Substitutions in a minibinder against GDP-mannose pyrophosphatase

The target is a GDP-mannose pyrophosphatase from Desulfarculaceae.

Target sequence: MSDSDRWERKERRTIFRHHVLEASMSHCRRGDGLERDFVVLASPDWVNVVPLTADGQVVLIRQFRVGSNDWAIEIPGGMIDPGERPIDAAAREMREETGYDADELVYLGKVNPNPALFENTCYTFLAKNAAPKADQRLDEGEMIEVFTAPLAELPAMVADGRIDHSLVVSALAFFWLHRGLTDKAGR

The starting binder, 64 residues long: MLTFEKLQRALRRRDSEAARVARAVVAAAMMSKFSEKDQQEILRSLAEFLKENDGITPEDILES

Structure prediction before any mutation:
């Protein structure tokens, strides 16, 4: 990869705006002088939480998604509020969507949701010893069902497509890496 | 009823800047951690945006 293959952002103009998402055309120039316009999406950063109960269950949610026009199995998560730390957003979203609290949240990793388009980051946390503490606090019109599944069932759920949301699969990948490294370290 | 799937289908062959932006926004909304309320607001705003900036109407989208 040479410097002539790098793009430099020269100018940016907003084309579509919504309070959670801004789409812009970014006018870029490459090191060899080529110019192109690319769509770029700005959004707050996001969080995902893998809530693990003391008895080995993972807390999941199910909700209808207009994109796939179907029910989706996900983990709790959402947007980070202005000025909020990612770990605090993770705890807040878990409580709001599931009513669960945890003893400790552990940072597992982060992804760019789609580096071809997005500027933001999605952070993933493990919530240890998650337990129900309150009722859900959902926004108007939200329908989120909470359920649990044995940790050992999650690989099959991903493999057979019951869990097919890319950000959920990435969060579970971080979780499985964490357990594999922790298991080896603790031997 | 208006859906991201119908909108995505309607945009496949359109080349305007608005269509390029709208396709990216549809993809983003579908993979996002946005609330369902926000996703529905985005869907309605995109339909209006496209009518004003590309010319495709909600009726055209519903028929796609």
């Amino acid at each position: 990869m040479s410097d002539s293959d790098r793009w430099e952002r020269k100018e940016r103009r907003t084309i579509f705006r919504h309070h959670v998402l801004e789409a812009s055309m970014s006018h870029c120039r490459r090191g060899d002088g080529l110019e192109r316009d690319f769509v770029v999406l700005a959004s707050p950063d996001w969080v995902n939480v893998v809530p693990l109960t003391a008895d080995g269950q993972v807390v999941l949610i199910r909700q209808f998604r207009v994109g796939s026009n179907d029910w989706a199995i996900e983990i709790p998560g959402g947007m980070i509020d202005p000025g909020e730390r990612p770990i605090d957003a993770a705890a807040r979203e878990m409580r709001e969507e599931t009513g669960y609290d945890a003893d400790e949240l552990v940072y597992l990793g982060k992804v760019n949701p789609n580096p071809a388009l997005f500027e933001n980051t999605c952070y993933t946390f493990l919530a240890k010893n998650a337990a129900p503490k309150a009722d859900q606090r959902l926004d108007e019109g939200e329908m989120i069902e909470v359920f649990t599944a044995p940790l050992a069932e999650l690989p099959a759920m991903v493999a057979d497509g019951r869990i097919d949301h890319s950000l959920v699969v990435s969060a579970l990948a971080f979780f499985w890496l964490h357990r594999g490294l922790t298991d080896k370290a603790g031997r | 009823m208006l859906t991201f799937e119908k909108l995505q289908r309607a945009l496949r062959r359109r080349d305007s800047e608005a269509a390029r932006v709208a396709r990216a926004v549809v993809a983003a909304a579908m993979m996002s951690k946005f609330s369902e309320k926000d996703q529905q607001e985005i869907l309605r705003s995109l339909a209006e945006f496209l009518k004003e900036n590309d010319g495709i109407t909600p009726e055209d989208i519903l028929e796609s």

The site on the target includes strands bearing the nonpolar I15, F16 and L21 alongside H18, a mixed region around W46, N48, R65 and E74, and loops carrying N114, F118 and H165. The binder meets it mainly with helices 2 and 3 and the loop between them. Every structure and change in binding here is predicted, not measured. Each step alters the best design so far, called the incumbent.

Step 1 makes E36K's charge reversal and two nonpolar changes, E36->K + I42->L + L46->A, which would seem to leave predicted affinity lower. The binder's E36 forms a salt bridge with target R65 and a hydrogen bond to the backbone of target V66; lysine makes neither. Alanine at 46 nearly loses target F16, although leucine at 42 reaches beyond target H18 to F16, V20 and L21. The losses may outweigh that gain, but the three effects cannot be separated.

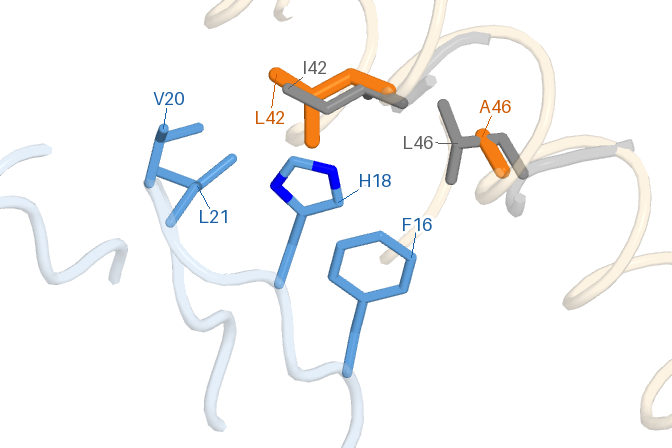
I42->L and L46->A, with old side chains in gray, new ones in orange, and target F16, H18, V20 and L21 in blue. Each close-up shows one of several predicted models, with close polar atoms joined by dashes; the description keeps to bonds found in a majority of the models.

In step 2, assuming the binder acquires E17->D + K33->F + D38->F, the complex is predicted to be far less stable. Aspartate at 17 keeps the salt bridge to target R13 but leaves M25. Phenylalanine at 33 still rests against target W46, without lysine's bonds to N48, E74 and the I75 backbone. Phenylalanine at 38 drops a hydrogen bond to target H19, and binder E36 loses its salt bridge. The combined polar losses are a plausible cause.

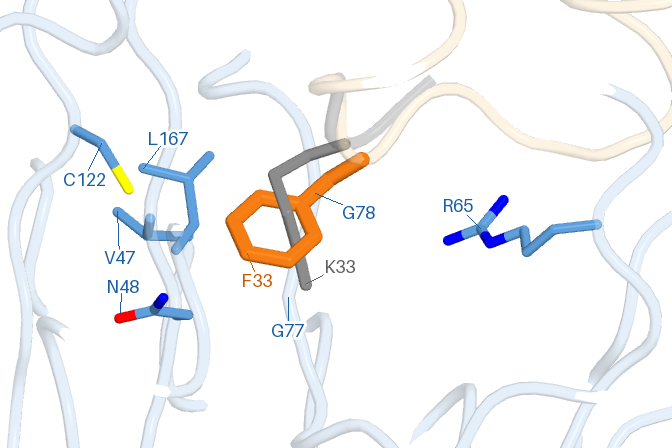
K33->F among target N48, G77, G78, C122 and L167.

Step 3 tries E5->D + M31->L + L46->F, and against the incumbent its modelled hold is far looser. Beforehand, binder E5 only grazes target G67, binder M31 lies against target P113, N114 and F118, and binder L46 meets target F16. The variant cannot be placed reliably on the target, so no new contacts explain the drop.

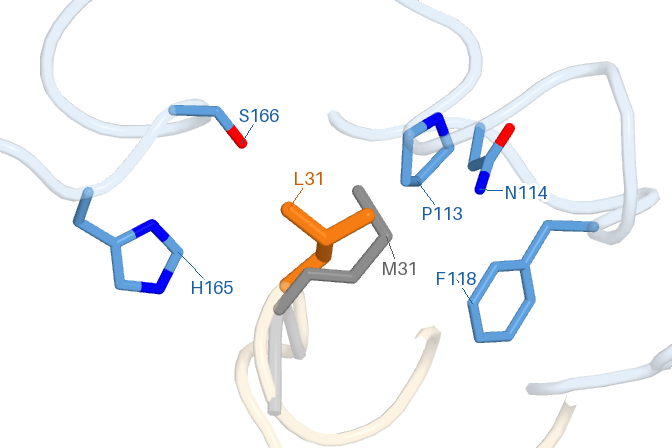
M31->L beside target P113, N114, F118 and H165.

When step 4 applies S32->A, computed binding should persist about unchanged. Either residue in this binder loop sits against target W46. Next door, binder M31 trades target F118 for H165 and L167, while binder K33 loses its hydrogen bond to target N48. The serine hydroxyl appears dispensable, but with nothing gained, the incumbent stays.

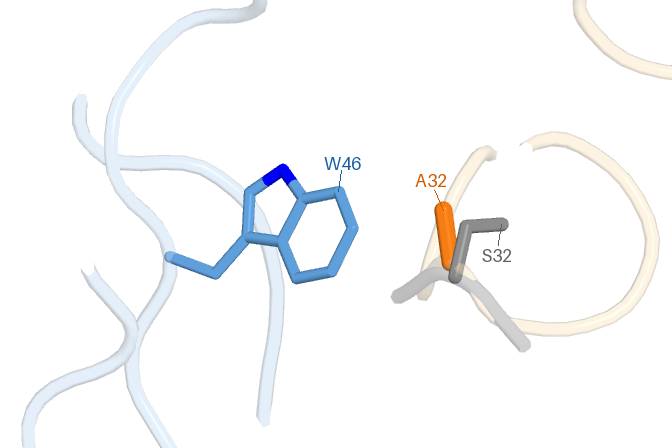
S32->A beside target W46.

In step 5, V25->W would seem to leave predicted affinity far lower. The valine, on binder helix 2, nestles against target F16 and L21, and the tryptophan variant has no dependable bound arrangement. Probably the large indole ring does not fit where the helix lies close to the strands.

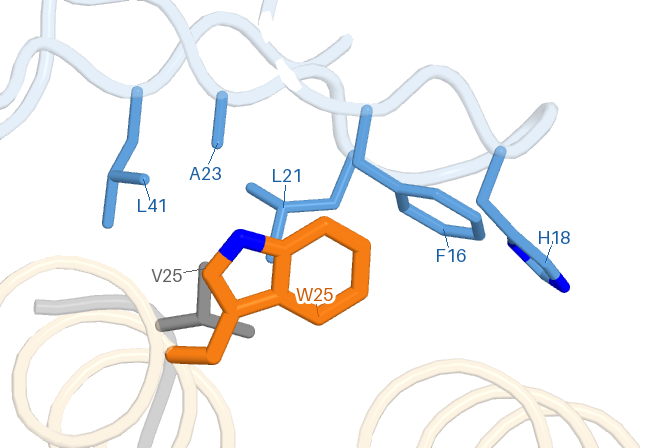
V25->W with target F16, H18, L21, A23 and L41.

With E41->Q + I42->T + L46->I in step 6, the complex is expected to be less stable. Glutamine at 41 touches target H18 and H19 but lacks glutamate's hydrogen bond to H18. Threonine at 42 bonds to that histidine in place of isoleucine's packing, and position 46 stays on target F16. The new bond apparently does not repay what is given up.

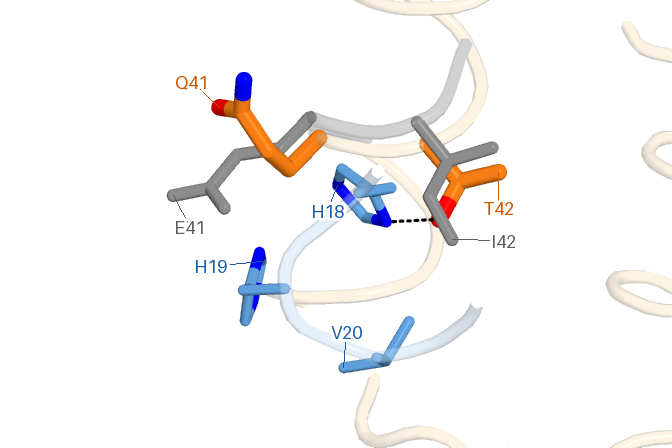
E41->Q and I42->T near target H18, H19 and V20.

Step 7 makes K33->R + E36->H + F49->V, whose modelled hold is looser than the incumbent's. Arginine preserves lysine's polar bonds, though its charge lies near the positive target R65. Histidine at 36 gives up the bonds to target R65 and V66. Valine at 49 hardly reaches target F16, whereas phenylalanine covers both I15 and F16. Any of these could contribute.

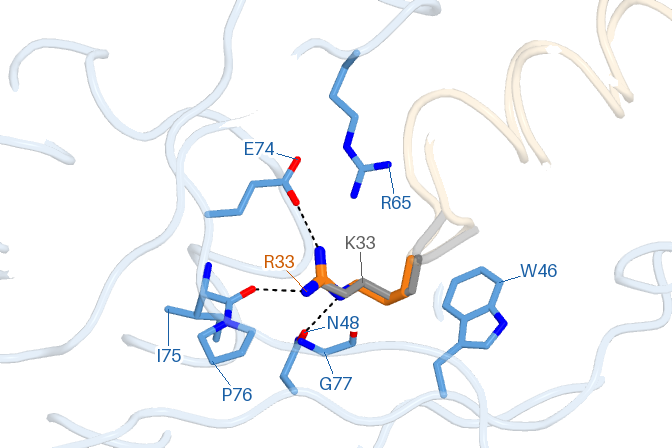
K33->R among target W46, N48, R65, E74 and I75.

When step 8 applies V25->A + K37->F + D38->Y, predicted binding weakens. Alanine at 25 largely withdraws from target F16 and L21, and neither residue at 37 settles against the target. Tyrosine at 38 adds packing on target M79 but loses the hydrogen bond to H19. As in step 2, an aromatic at 38 accompanies a decline without being isolated as its cause.

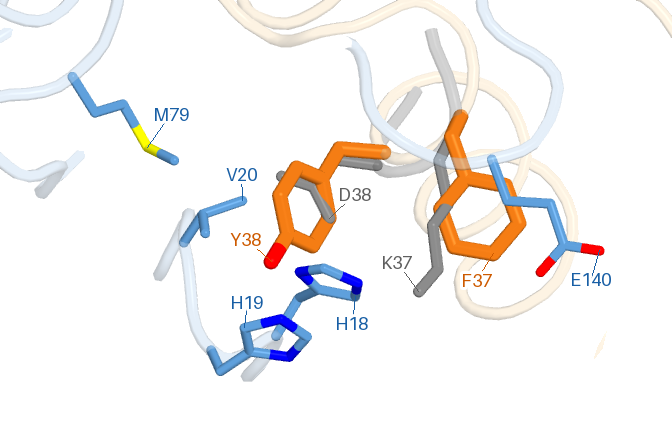
D38->Y and K37->F with target H18, H19, V20 and M79.

In step 9, A28->R would seem to leave computed affinity lower. The helix 2 alanine touches target F118; arginine keeps that contact, adds target L41 and hydrogen bonds to S43. Elsewhere, however, binder F4 leaves target V66 and G67, and binder M31 leaves target N114. Making room for a long side chain may shift the binder enough to cancel its local gains.

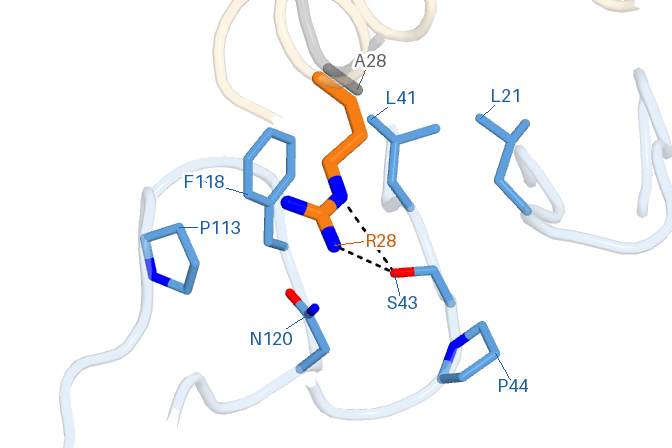
A28->R with target L21, L41, S43 and F118.

Assuming the binder acquires E41->V in step 10, the modelled complex is far less stable. Valine on helix 3 still touches target H18 but cannot hydrogen bond to it. A carboxylate is a good acceptor for a histidine ring's NH, and since this substitution comes alone, the lost bond is the likely cause.

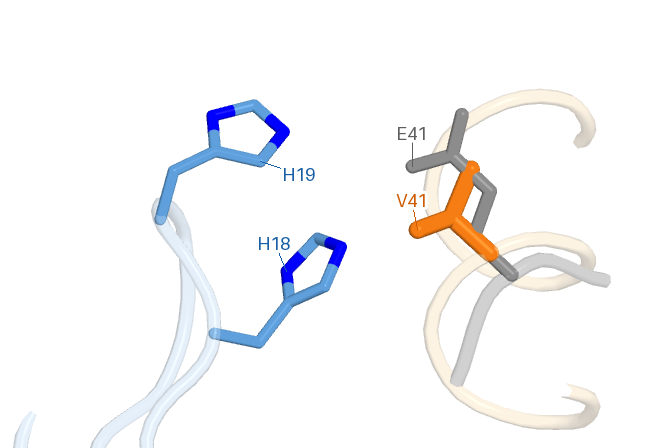
E41->V beside target H18 and H19.

Step 11 tries V21->L + K33->R + I42->H, and its predicted grip is far looser than the incumbent's. Originally, binder V21 fits against target I15 and M25, binder K33 pairs with target E74, and binder I42 leans on target H18. The variant's placement is too uncertain to show which change is responsible.

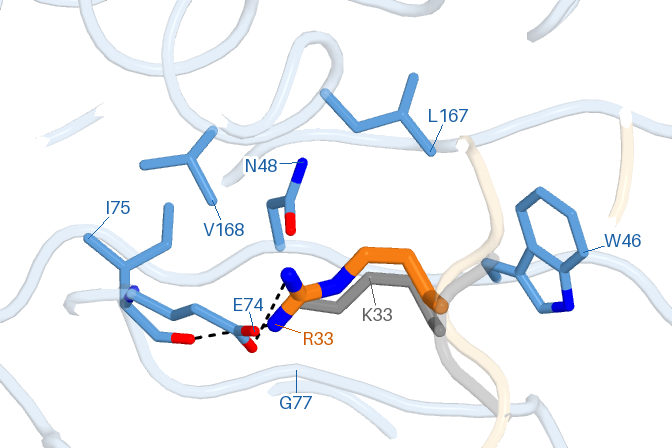
K33->R with target W46, N48, E74 and L167.

When step 12 applies S45->Q, binding is expected to strengthen. Like serine, glutamine on helix 3 lies against target F16, but it also hydrogen bonds to the backbone of target R17. Its extra length seems to bring a polar group within reach of the strand while preserving the packing. This variant becomes the incumbent.

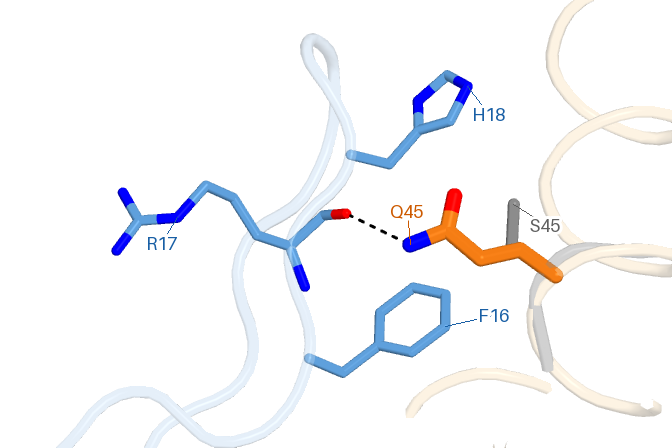
S45->Q beside target F16, R17 and H18.

Step 13 adds A28->G + M31->Q + E36->N, which would seem to leave predicted affinity higher. Glycine at 28 gives up most of alanine's contact with target L21 and F118. Glutamine at 31 leaves target P113 and F118 but hydrogen bonds to N114, a natural pairing of amides, while the backbone bond to target H165 passes from binder position 31 to S32. Asparagine at 36 bonds to the backbone of target F64 instead of V66, and binder Q39 takes up packing on target V66. The credit belongs to the group, and all three join S45->Q in the incumbent.

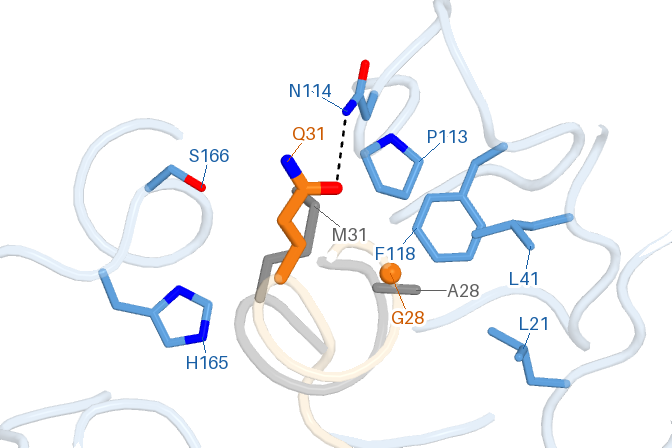
M31->Q and A28->G with target L21, L41, N114, F118 and H165.

With E41->F in step 14, the complex is predicted to be far less stable. The ring lies against target H18, replacing glutamate's hydrogen bond. Together with step 10, this suggests that nonpolar contact, from a small side chain or a large one, cannot stand in for that bond.

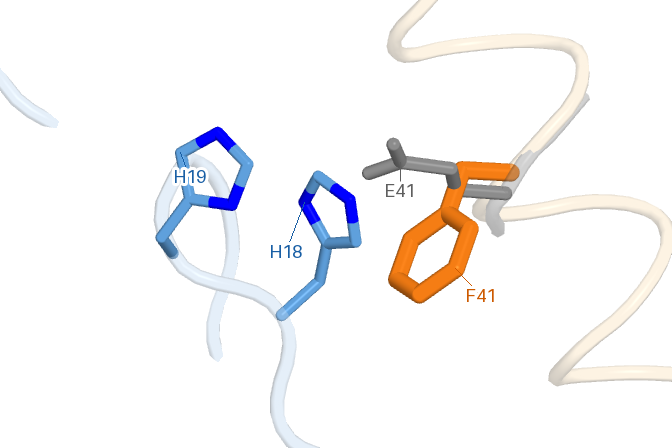
E41->F beside target H18 and H19.

Step 15 makes K33->P, and judged against the incumbent, its computed hold is neither firmer nor looser. Lysine's salt bridge to target E74 and hydrogen bonds to N48 and I75 give way to packing on target W46 and G78. The contacts alone do not explain this tolerance. Perhaps the bonds only just repay the cost of taking lysine out of water, or proline compensates by stiffening the loop. The incumbent keeps lysine.

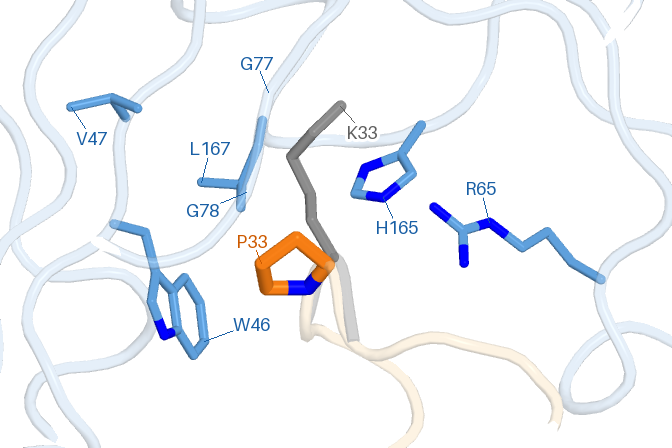
K33->P among target W46, G77, G78 and H165.

When step 16 applies E5->D, predicted binding stays about the same, and the substitution is not kept. Neither acid at this helix 1 position has a lasting contact with the target. Although the background has changed, this points toward M31->L, L46->F or both as the trouble in step 3.

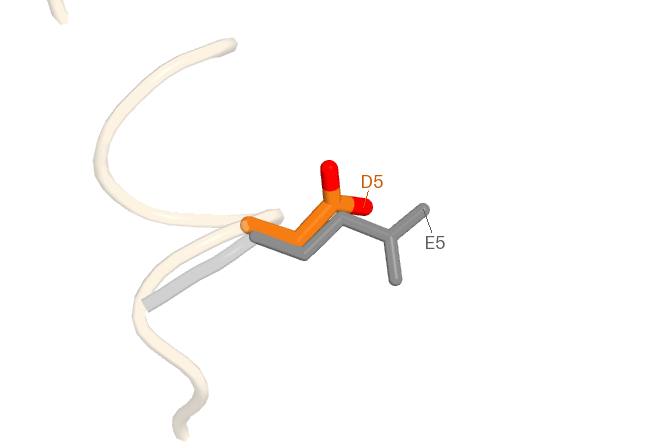
E5->D, with no target residue near enough to draw.

In step 17, V25->A + A27->E + Q31->E would seem to leave modelled affinity about where it was. Alanine at 25 again retreats from target F16 and L21. At 27, where alanine only brushes target L117, glutamate packs against it and bonds to target N114, while position 31 switches its bond from target N114 to S166. Gains and losses may cancel, and the incumbent stands.

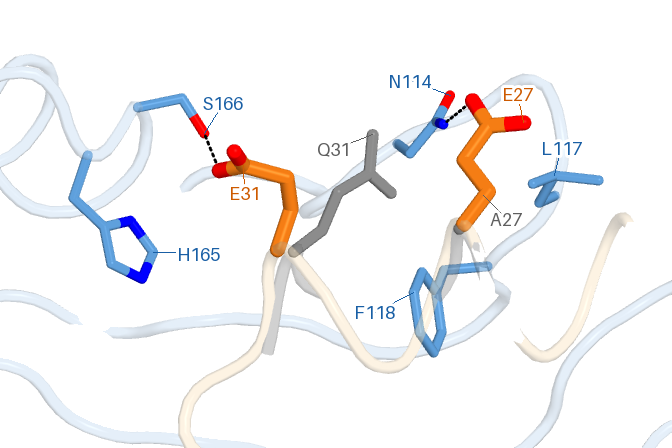
Q31->E and A27->E with target N114, L117, F118 and S166.

The best design carries A28->G + M31->Q + E36->N + S45->Q and is predicted to bind far better than the start, with a confidently modelled interface.

Its sequence: MLTFEKLQRALRRRDSEAARVARAVVAGAMQSKFSNKDQQEILRQLAEFLKENDGITPEDILES

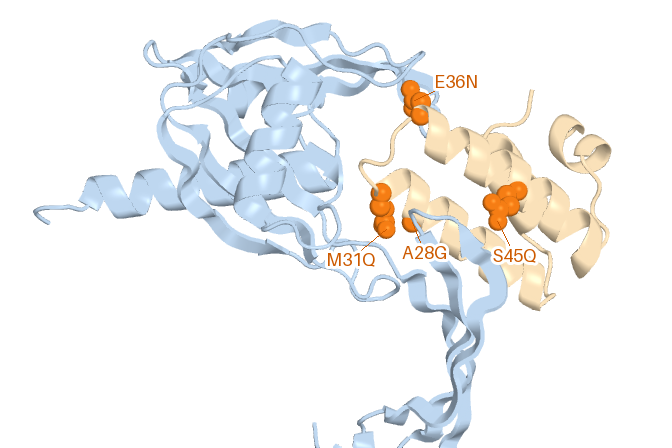
The whole final complex, with the target in pale blue, the binder in pale orange and the side chains that differ from the start as orange spheres.

The predictions favor a binder whose helix 3 offers hydrogen bonds to the target's strand. The clearest cases are glutamate at 41 for target H18 and glutamine at 45 for the backbone of target R17. Around them, binder V21, V25, L46 and F49 cover the nonpolar patch of target I15, F16, L21 and M25, while binder I42 and D38 meet target H18 and H19. Support for keeping these comes mostly from grouped substitutions. Binder F34, set among target V20, L21, W46 and M79, looks central but is untested.

Near the binder's loop, the predictions favor glycine at 28, glutamine at 31 and asparagine at 36 as a set. Position 33 accepts proline as well as lysine, so a well-connected residue is not necessarily an essential one. They disfavor nonpolar replacements at 41 and bulky side chains at 25 or 28, where helix 2 appears to have little room against the target.